Reading a Nanobody Interface on Ribosomal Protein uL13

How does a binder grip a surface that is greasy and positively charged at once? That is the chemical problem here. The target is the large ribosomal subunit protein uL13 from a Microgenomates bacterium, and the site combines leucine, alanine and aromatic side chains with a crowd of lysines and an arginine. Greasy side chains want similar company and no water; the positive charges want acids, hydrogen bonds or open solvent. The binder is a nanobody, which meets this surface with its three variable loops, CDR1, CDR2 and CDR3.

Every structure and every verdict below is computed: the judgements express how good an interface is predicted to be, and no experiment stands behind them.

Target sequence: MITKLSDIKHDKHTLDAKDVVLGRLATRAATLLVGKSKPYFTRHLDCGDFVTVSSAAGVKITGNKEAKKTYTRYSGYPGGLKKTTLKTLKASNPTKVIYNAISGMLPDNKLKKFWLARLKIEN

Starting nanobody sequence: QVQLQESGGGLVQAGSSLRLACAATGSTDSIRLMGWYRQAPGKQRGMVAIIVNNIYIDYADSVKGRFTISRDNAKNTVYLQMNSLKPEDTATYYCHALAIYEYGYTAEDYHYWGQGTQVTVSS

This is the structural model for those sequences.
């Protein structure tokens, strides 16, 4: 099957994050963003969909490893970088938590920036 | 309906620094990705640095560790700090934005480009 650009449709999806485990949510969002479930899927063409994640603050973090995972960020203070736990980051910025989880599930290729541009996360 | 204006290009000696700026006006709330591309004479236009949703940043391998992209959302301006410039960095630098417009049940991607700013690095 040869996929033409005219065959590709970028559908819209909404995923409710409330009471959903972060890893499960991220896997489903990534699958939709890449477009792997489509019958015309091909790796070299952008087949992905628009994904909106709602209720970001309600996402569940399970397992001790996920609660202990740390993120490095630049603070505005002298002395540079700070580490923030996943649990702490979820409390302050659940949107970034979900974004980072989804981004980590996406292949590192030229299309990743377009997949991420179609991702919208709301509280 | 996004307009992009680059500034900060010029002629410098190898080892010098420059800071490029790209100001976006118009429907700026729709912008999901901004970045810098460059085109040297006889070469194709290539990605230099991108920032997606103010979270995901990527660089071309040839500029990692020397260039830094940042975005000031209050001013809708993206910056490229270019350190340790080399003659091979000589190119026209273009600002790029990807905007997504939602129309009820659909969404559309639009790519916008600036007119370019020349960076020339002499040995």
């Amino acid at each position: 099957m040869i996929t033409k650009l005219s065959d590709i449709k970028h559908d819209k999806h909404t995923l409710d994050a409330k009471d959903v485990v972060l890893g499960r949510l991220a896997t489903r969002a990534a699958t939709l963003l890449v477009g792997k479930s489509k019958p015309y899927f091909t790796r070299h063409l952008d087949c992905g969909d628009f994904v909106t994640v709602s209720s970001a603050a309600g996402v569940k973090i399970t397992g001790n490893k996920e609660a202990k995972k740390t993120y490095t960020r630049y603070s505005g203070y002298p002395g540079g970088l700070k580490k923030t736990t996943l649990k702490t980051l979820k409390a302050s910025n659940p949107t970034k938590v979900i974004y980072n989880a989804i981004s980590g599930m996406l292949p590192d290729n030229k299309l990743k920036k377009f997949w991420l541009a179609r991702l919208k996360i709301e509280n | 309906q996004v307009q992009l204006q680059e500034s900060g290009g010029g002629l410098v000696q190898a080892g010098s620094s420059l800071r490029l700026a790209c100001a976006a006006t118009g429907s700026t709330d729709s912008i999901r990705l901004m970045g810098w591309y460059r085109q040297a004479p006889g070469k194709q236009r290539g990605m230099v640095a991108i920032i997606v949703n103010n979270i995901y940043i990527d660089y071309a391998d040839s500029v990692k560790g020397r260039f830094t992209i940042s975005r000031d959302n209050a001013k809708n301006t993206v910056y490229l700090q270019m350190n340790s410039l080399k003659p091979e960095d000589t190119a026209t630098y273009y600002c790029h934005a990807l905007a997504i417009y939602e129309y009820g049940y659909t969404a559309e991607d639009y790519h916008y480009w600036g007119q370019g700013t020349q960076v020339t690095v002499s040995s």

Residues are counted sequentially along each chain as shown, not by an antibody numbering scheme. The starting nanobody is the first reference. Each candidate is compared with the current reference, and replaces it only if it is predicted to be better.

1. What happens when two polar binder residues, one in CDR1 and one in CDR2, both become tryptophan through the mutations Arg32Trp and Asn53Trp? Predicted binding is reduced, and the reference stays. In the reference, the Arg32 side chain hydrogen-bonds to the target's Ala117 backbone and rests against that residue, although it lies near the like-charged Lys120. Asn53 sits against target Tyr99 and hydrogen-bonds to the Leu116 backbone. The candidate has no reliably modelled pose, so its new contacts cannot be read. Two large rings may be too bulky here, but the pair cannot be separated.

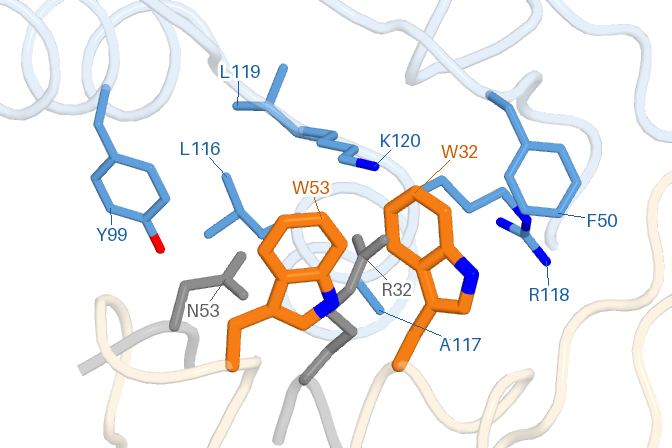
Arg32Trp and Asn53Trp, with the old side chains in gray, the new ones in orange and target residues Phe50, Tyr99, Leu116, Ala117, Arg118, Leu119 and Lys120 in blue. Each close-up shows one of several predicted models, with close polar atoms joined by dashes; the discussion ignores those that don't recur across predictions.

2. Can the middle of CDR2 take a much larger side chain, as in Val52Trp? This single mutation is predicted to weaken binding, so the reference is kept. Val52 is a compact greasy residue touching target Lys113, Leu116 and Ala117. The tryptophan version is not placed with confidence, leaving no new contacts to compare. Size is the likely difficulty, since both side chains are largely nonpolar.

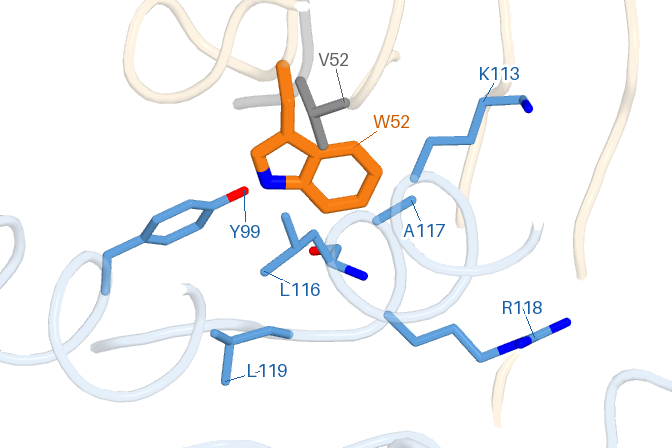
Val52Trp laid onto the earlier design's pose, with target residues Tyr99, Lys113, Leu116, Ala117, Arg118 and Leu119.

3. What if CDR3 loses an aromatic ring and an acid together, through Tyr103Thr and Asp109Met? The modelled interface improves, and this candidate becomes the new reference. Residue 103 has no steady target contact before or after. At 109, aspartate's salt bridge with target Arg118 gives way to methionine packing on Phe50 and Arg118. A greasy side chain may suit the neighboring phenylalanine better than an acid does, though the two mutations were not tested apart.

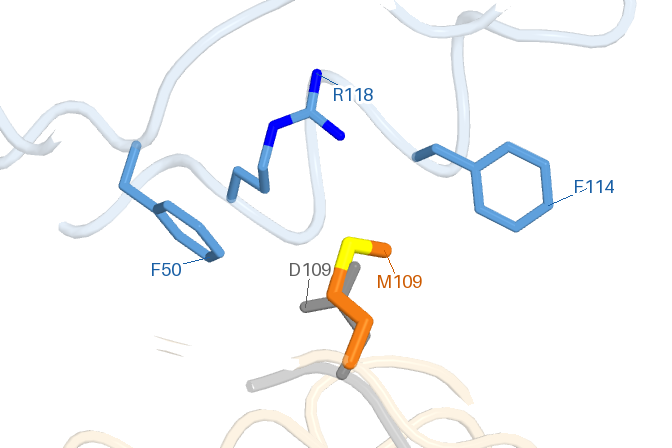
Asp109Met, with target residues Phe50, Phe114 and Arg118.

4. Does it matter which positive side chain CDR1 carries, and whether CDR3 keeps a nearby tyrosine? The mutations are Arg32Lys and Tyr105Gly. Together they are predicted to destabilize the complex, and the reference is unchanged. Lys32 still packs on target Ala117 but loses arginine's hydrogen bond to that residue's backbone. Residue 105 grazes target Lys12 in both versions. Elsewhere, Glu102 loses its salt bridge with Lys120, and the Gly104 backbone loses its hydrogen bond to Lys12. Fewer polar links could account for the drop, but neither mutation can be singled out.

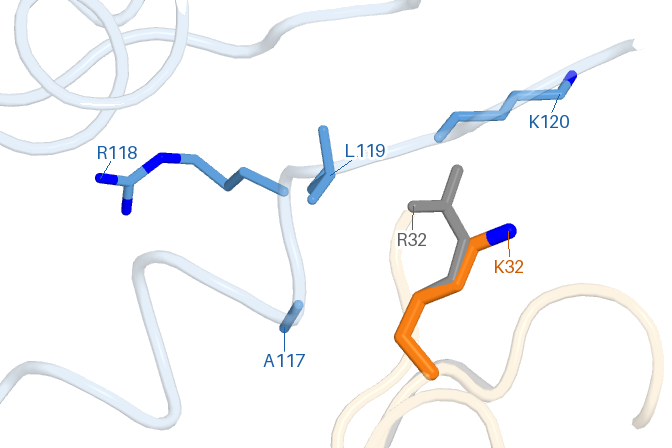
Arg32Lys, with target residues Ala117, Arg118, Leu119 and Lys120.

5. What follows from shrinking a greasy CDR1 residue while making a polar CDR2 residue greasy, with Leu33Ala and Asn53Leu? This candidate is predicted to bind far worse, and it is set aside. In the reference, Leu33 covers target Lys113, while Asn53 packs on Tyr99 and hydrogen-bonds to the backbones of Leu116 and Leu119. No dependable pose emerges for the double mutant. Alanine offers less greasy surface and leucine cannot make asparagine's side-chain hydrogen bonds, so either change might contribute.

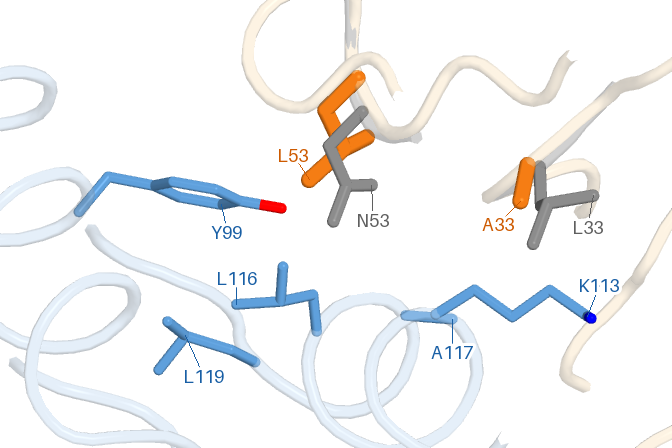
Leu33Ala and Asn53Leu, with target residues Tyr99, Lys113, Leu116, Ala117 and Leu119.

6. How do two conservative mutations fare, Leu33Ile in CDR1 and Glu102Asp in CDR3? Predicted binding is essentially unchanged, so the reference remains. Ile33 keeps leucine's contact with target Lys113 and adds one with Ala117. Asp102 keeps the salt bridge with Lys12 but not the one glutamate also forms with Lys120. Aspartate is shorter, which may explain the lost partner; the small gain and small loss may offset each other.

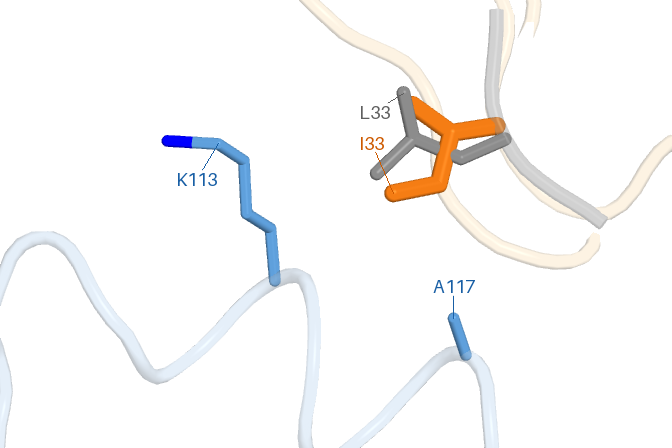
Leu33Ile, with target residues Lys113 and Ala117.

7. What if one greasy CDR2 residue is trimmed and its near neighbor made polar, by Ile50Val and Val52His? The modelled interface deteriorates, and the reference holds. Ile50 packs on target Lys113; Val52 touches Lys113, Leu116 and Ala117. With both replaced, the model settles on no trustworthy arrangement. Histidine is more polar than valine and may fit this greasy stretch poorly, but the part played by Ile50Val remains unknown.

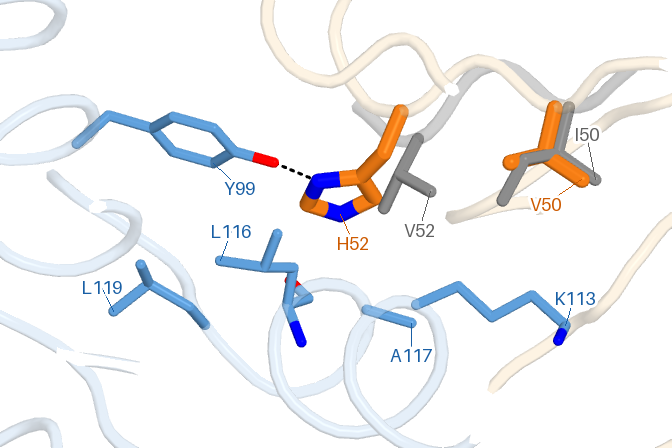
Ile50Val and Val52His, with target residues Tyr99, Lys113, Leu116, Ala117 and Leu119.

8. Can CDR3 exchange one ring for a larger one and a flexible greasy chain for a branched one, through Tyr105Trp and Met109Ile? The pair is predicted to weaken binding, and the reference is retained. Tyr105 only brushes target Lys12, whereas Met109 packs on Phe50 and Arg118. The candidate's pose is too uncertain to show what replaces these contacts. Isoleucine is greasy too, so greasiness alone may not be enough at 109; its shorter reach is one possible reason.

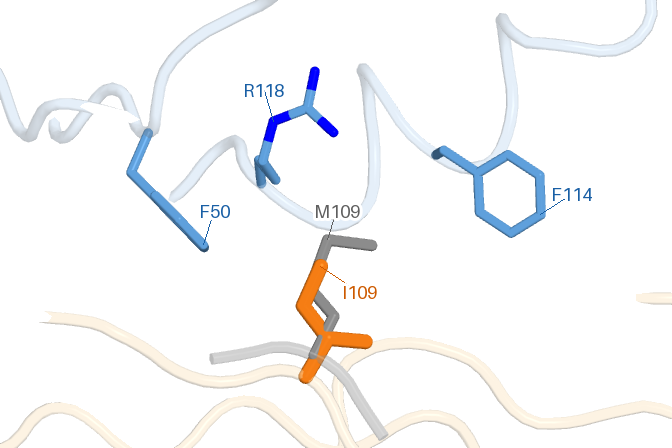
Met109Ile, with target residues Phe50, Phe114 and Arg118.

9. What is the effect of trimming two greasy CDR2 residues at once, with Val52Ala and Ile55Val? Predicted binding is sharply reduced, and the mutations are not carried forward. Val52 contacts target Lys113, Leu116 and Ala117, while Ile55 lies against Tyr99. Neither replacement has a reliably modelled position. Both mutations remove greasy bulk, a plausible cause, but their effects cannot be divided.

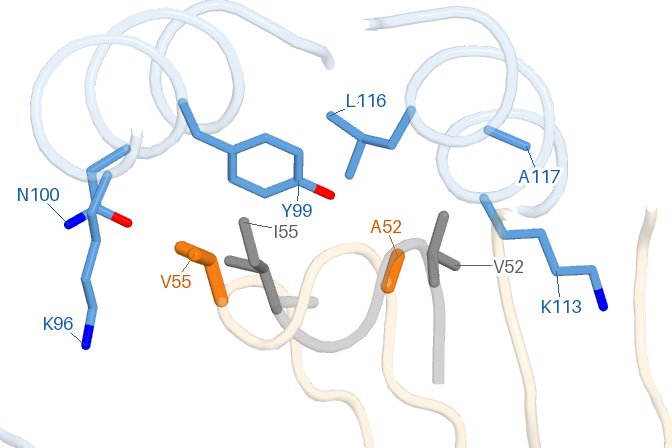
Val52Ala and Ile55Val, with target residues Lys96, Tyr99, Asn100, Lys113, Leu116 and Ala117.

10. Does the shape of a greasy side chain matter at the start of CDR3, where Leu98Ile merely moves a branch? This mutation is predicted to strengthen binding by a wide margin, and the candidate is the new reference. Residue 98 packs on target Phe114 both before and after. The backbone hydrogen bond to Lys12 passes from Gly104 to Thr103. Because the mutation stands alone, the predicted gain belongs to it, yet these contacts do not explain its size. A better-fitting shape is only a possibility.

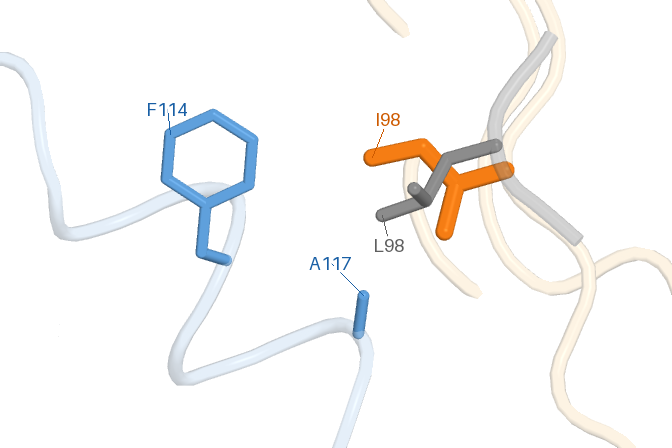
Leu98Ile, with target residues Phe114 and Ala117.

11. What happens when tyrosine enters both CDR2 and CDR3, as Val52Tyr and Thr106Tyr? The candidate is predicted to bind much worse, so the reference stands. Val52 packs on target Leu116 and Ala117. Tyr52 instead packs on Tyr99 and Leu116 and hydrogen-bonds to the backbones of Leu116 and Leu119, while Asn53 loses its hydrogen bonds to those same two backbones. Residue 106 stays at the margin near Lys12. Ile55 gains Lys96, but Ile100 loses Arg118. The larger tyrosine seems to displace good contacts rather than simply add to them.

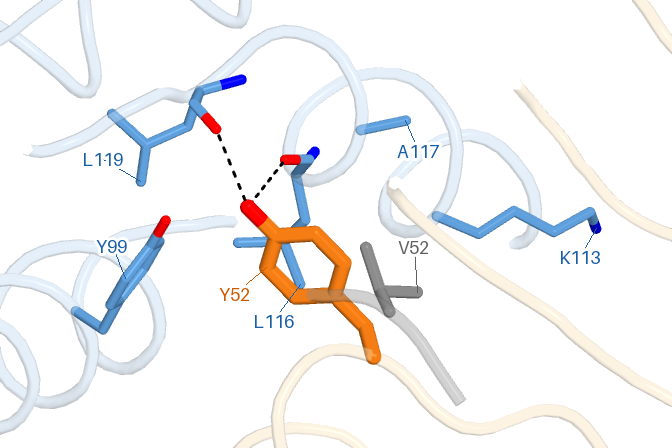
Val52Tyr, with target residues Tyr99, Lys113, Leu116, Ala117 and Leu119.

12. Does CDR1 need the small polar side chain removed by Ser30Gly? Predicted binding stays level, and the reference does not change. Neither residue makes a steady contact with the target. Elsewhere, Ile100 gains Ala117 while the Thr103 backbone loses its hydrogen bond to Lys12. The distance of residue 30 from the target fits the flat result.

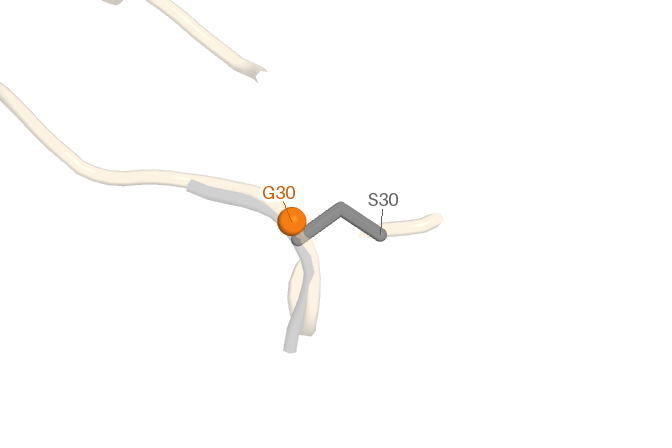
Ser30Gly, with no target residue close enough to be drawn.

13. What does a negative charge at the edge of CDR1 contribute, if Asp29Ser removes it? The prediction is again much the same as for the reference, which is kept. Neither aspartate nor serine steadily touches the target. Despite the site's positive charge, an acid this remote appears to have little influence.

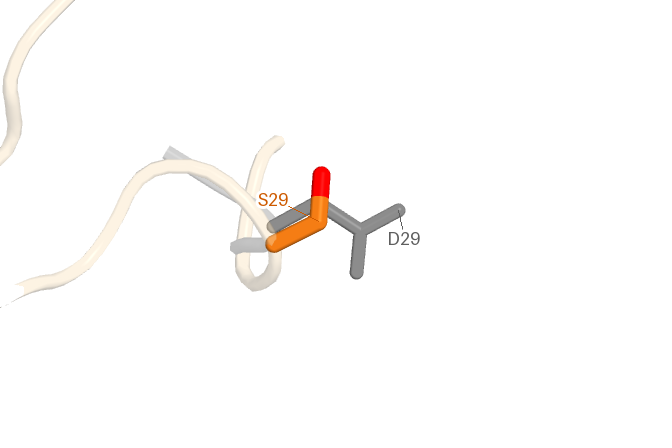
Asp29Ser, with no target residue close enough to be drawn.

14. Can uncharged polar side chains stand in for an aromatic ring in CDR2 and an acid in CDR3, through Tyr56Gln and Glu102Ser? Predicted binding is reduced, and the reference remains in place. Tyr56 packs on target Tyr99, Lys112 and Leu116; Gln56 keeps only Tyr99 and adds a hydrogen bond to Ser103. Glu102 bridges Lys12 and Lys120, whereas Ser102 has just a hydrogen bond to Lys12. Asn53 also loses its link to the Leu119 backbone. Lost aromatic surface and lost charge pairing are both reasonable suspects.

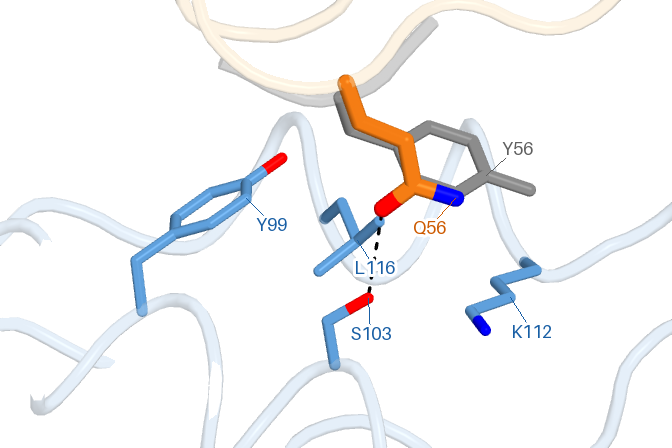
Tyr56Gln, with target residues Tyr99, Ser103, Lys112 and Leu116.

15. What if CDR2 gets a smaller polar residue and CDR3 a longer one, through Asn53Ser and Gly104Gln? The pair is predicted to stabilize the complex, and it becomes the new reference. Asn53 packs on target Tyr99, hydrogen-bonds to it, and also hydrogen-bonds to the Leu116 and Leu119 backbones; Ser53 retains only the packing. Residue 104 makes marginal contact with Lys12 either way, and Ile100 loses Arg118. The contacts do not explain the improvement, nor do they show which mutation matters.

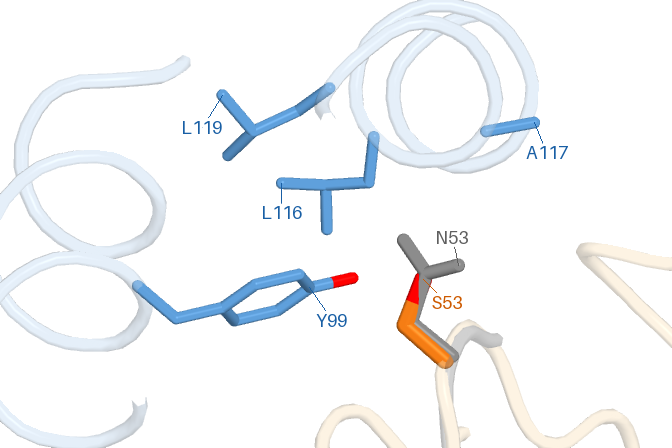
Asn53Ser, with target residues Tyr99, Leu116, Ala117 and Leu119.

16. Does a large aromatic ring help at the CDR3 position changed by Thr106Trp? Predicted binding is about the same, so the reference is not replaced. Threonine and tryptophan alike make only slight contact with target Lys12. Extra aromatic surface probably counts for little where it finds so little to cover.

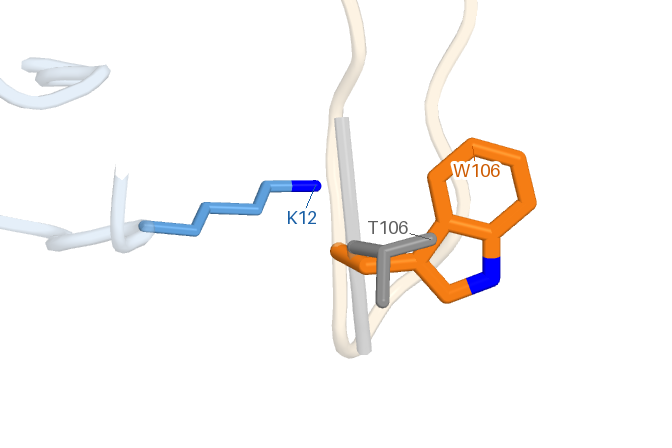
Thr106Trp, with target residue Lys12.

17. Would an acid near the target's arginine do better than a greasy chain, if Met109Glu is combined with Gln104Gly? The modelled interface deteriorates, and the reference keeps its place. Met109 packs on target Phe114 and Arg118. Glu109 forms a salt bridge with Arg118 and packs on Phe50, but loses Phe114. Residue 104 remains marginal to Lys12, while Val52 gains Lys113 and Ile100 gains Arg118. Charge may be a poor exchange for greasy contact here, although the change at 104 could also contribute.

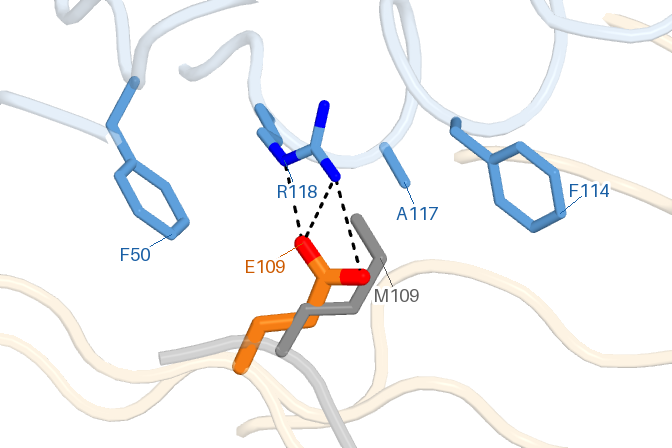
Met109Glu, with target residues Phe50, Phe114, Ala117 and Arg118.

The best design overall is the candidate from question 15. It differs from the starting nanobody by Asn53Ser, Leu98Ile, Tyr103Thr, Gly104Gln and Asp109Met, and is predicted to bind far better.

Final nanobody sequence: QVQLQESGGGLVQAGSSLRLACAATGSTDSIRLMGWYRQAPGKQRGMVAIIVSNIYIDYADSVKGRFTISRDNAKNTVYLQMNSLKPEDTATYYCHAIAIYETQYTAEMYHYWGQGTQVTVSS

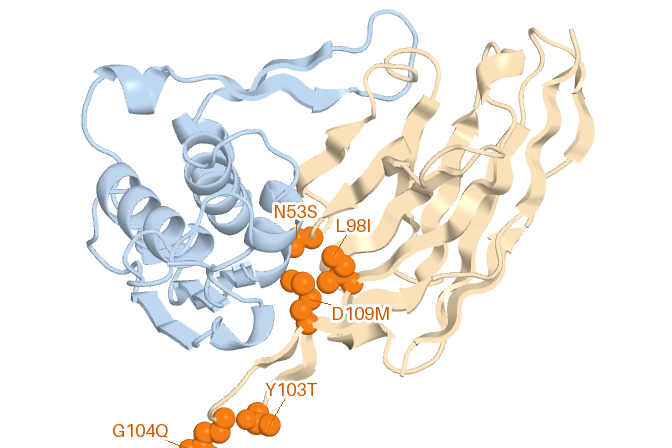
The whole final complex, with the target in pale blue, the binder in pale orange, and the side chains that differ from the start as orange spheres.

What does this target want from a binder? The predictions favor greasy side chains of the right size over its helical surface. Position 52 is the clearest case: valine outperforms tryptophan tested alone, and candidates with histidine, alanine or tyrosine there, each alongside another mutation, also do worse. Isoleucine at 98, beside Phe114, has the strongest isolated support. Leucine or isoleucine seems suitable at 33, and isoleucine remains at 50 and 55, though trimming those two was tried only in pairs.

At 109, the predictions lean toward methionine over aspartate, glutamate or isoleucine, always with a second mutation present. Tyrosine at 56 offers broad aromatic contact. Serine at 53 belongs to the best design, but its own share is unresolved.

For the positive charges, an acid at 102 facing Lys12 and Lys120 looks useful, and arginine at 32 adds a hydrogen bond to the Ala117 backbone; the evidence for both comes from paired mutations. Positions 29, 30 and 106 tolerate the single changes tried.

What the predictions advise against is oversizing or shrinking position 52, giving up greasy contact at 109 for a salt bridge, and judging a design by its number of contacts alone.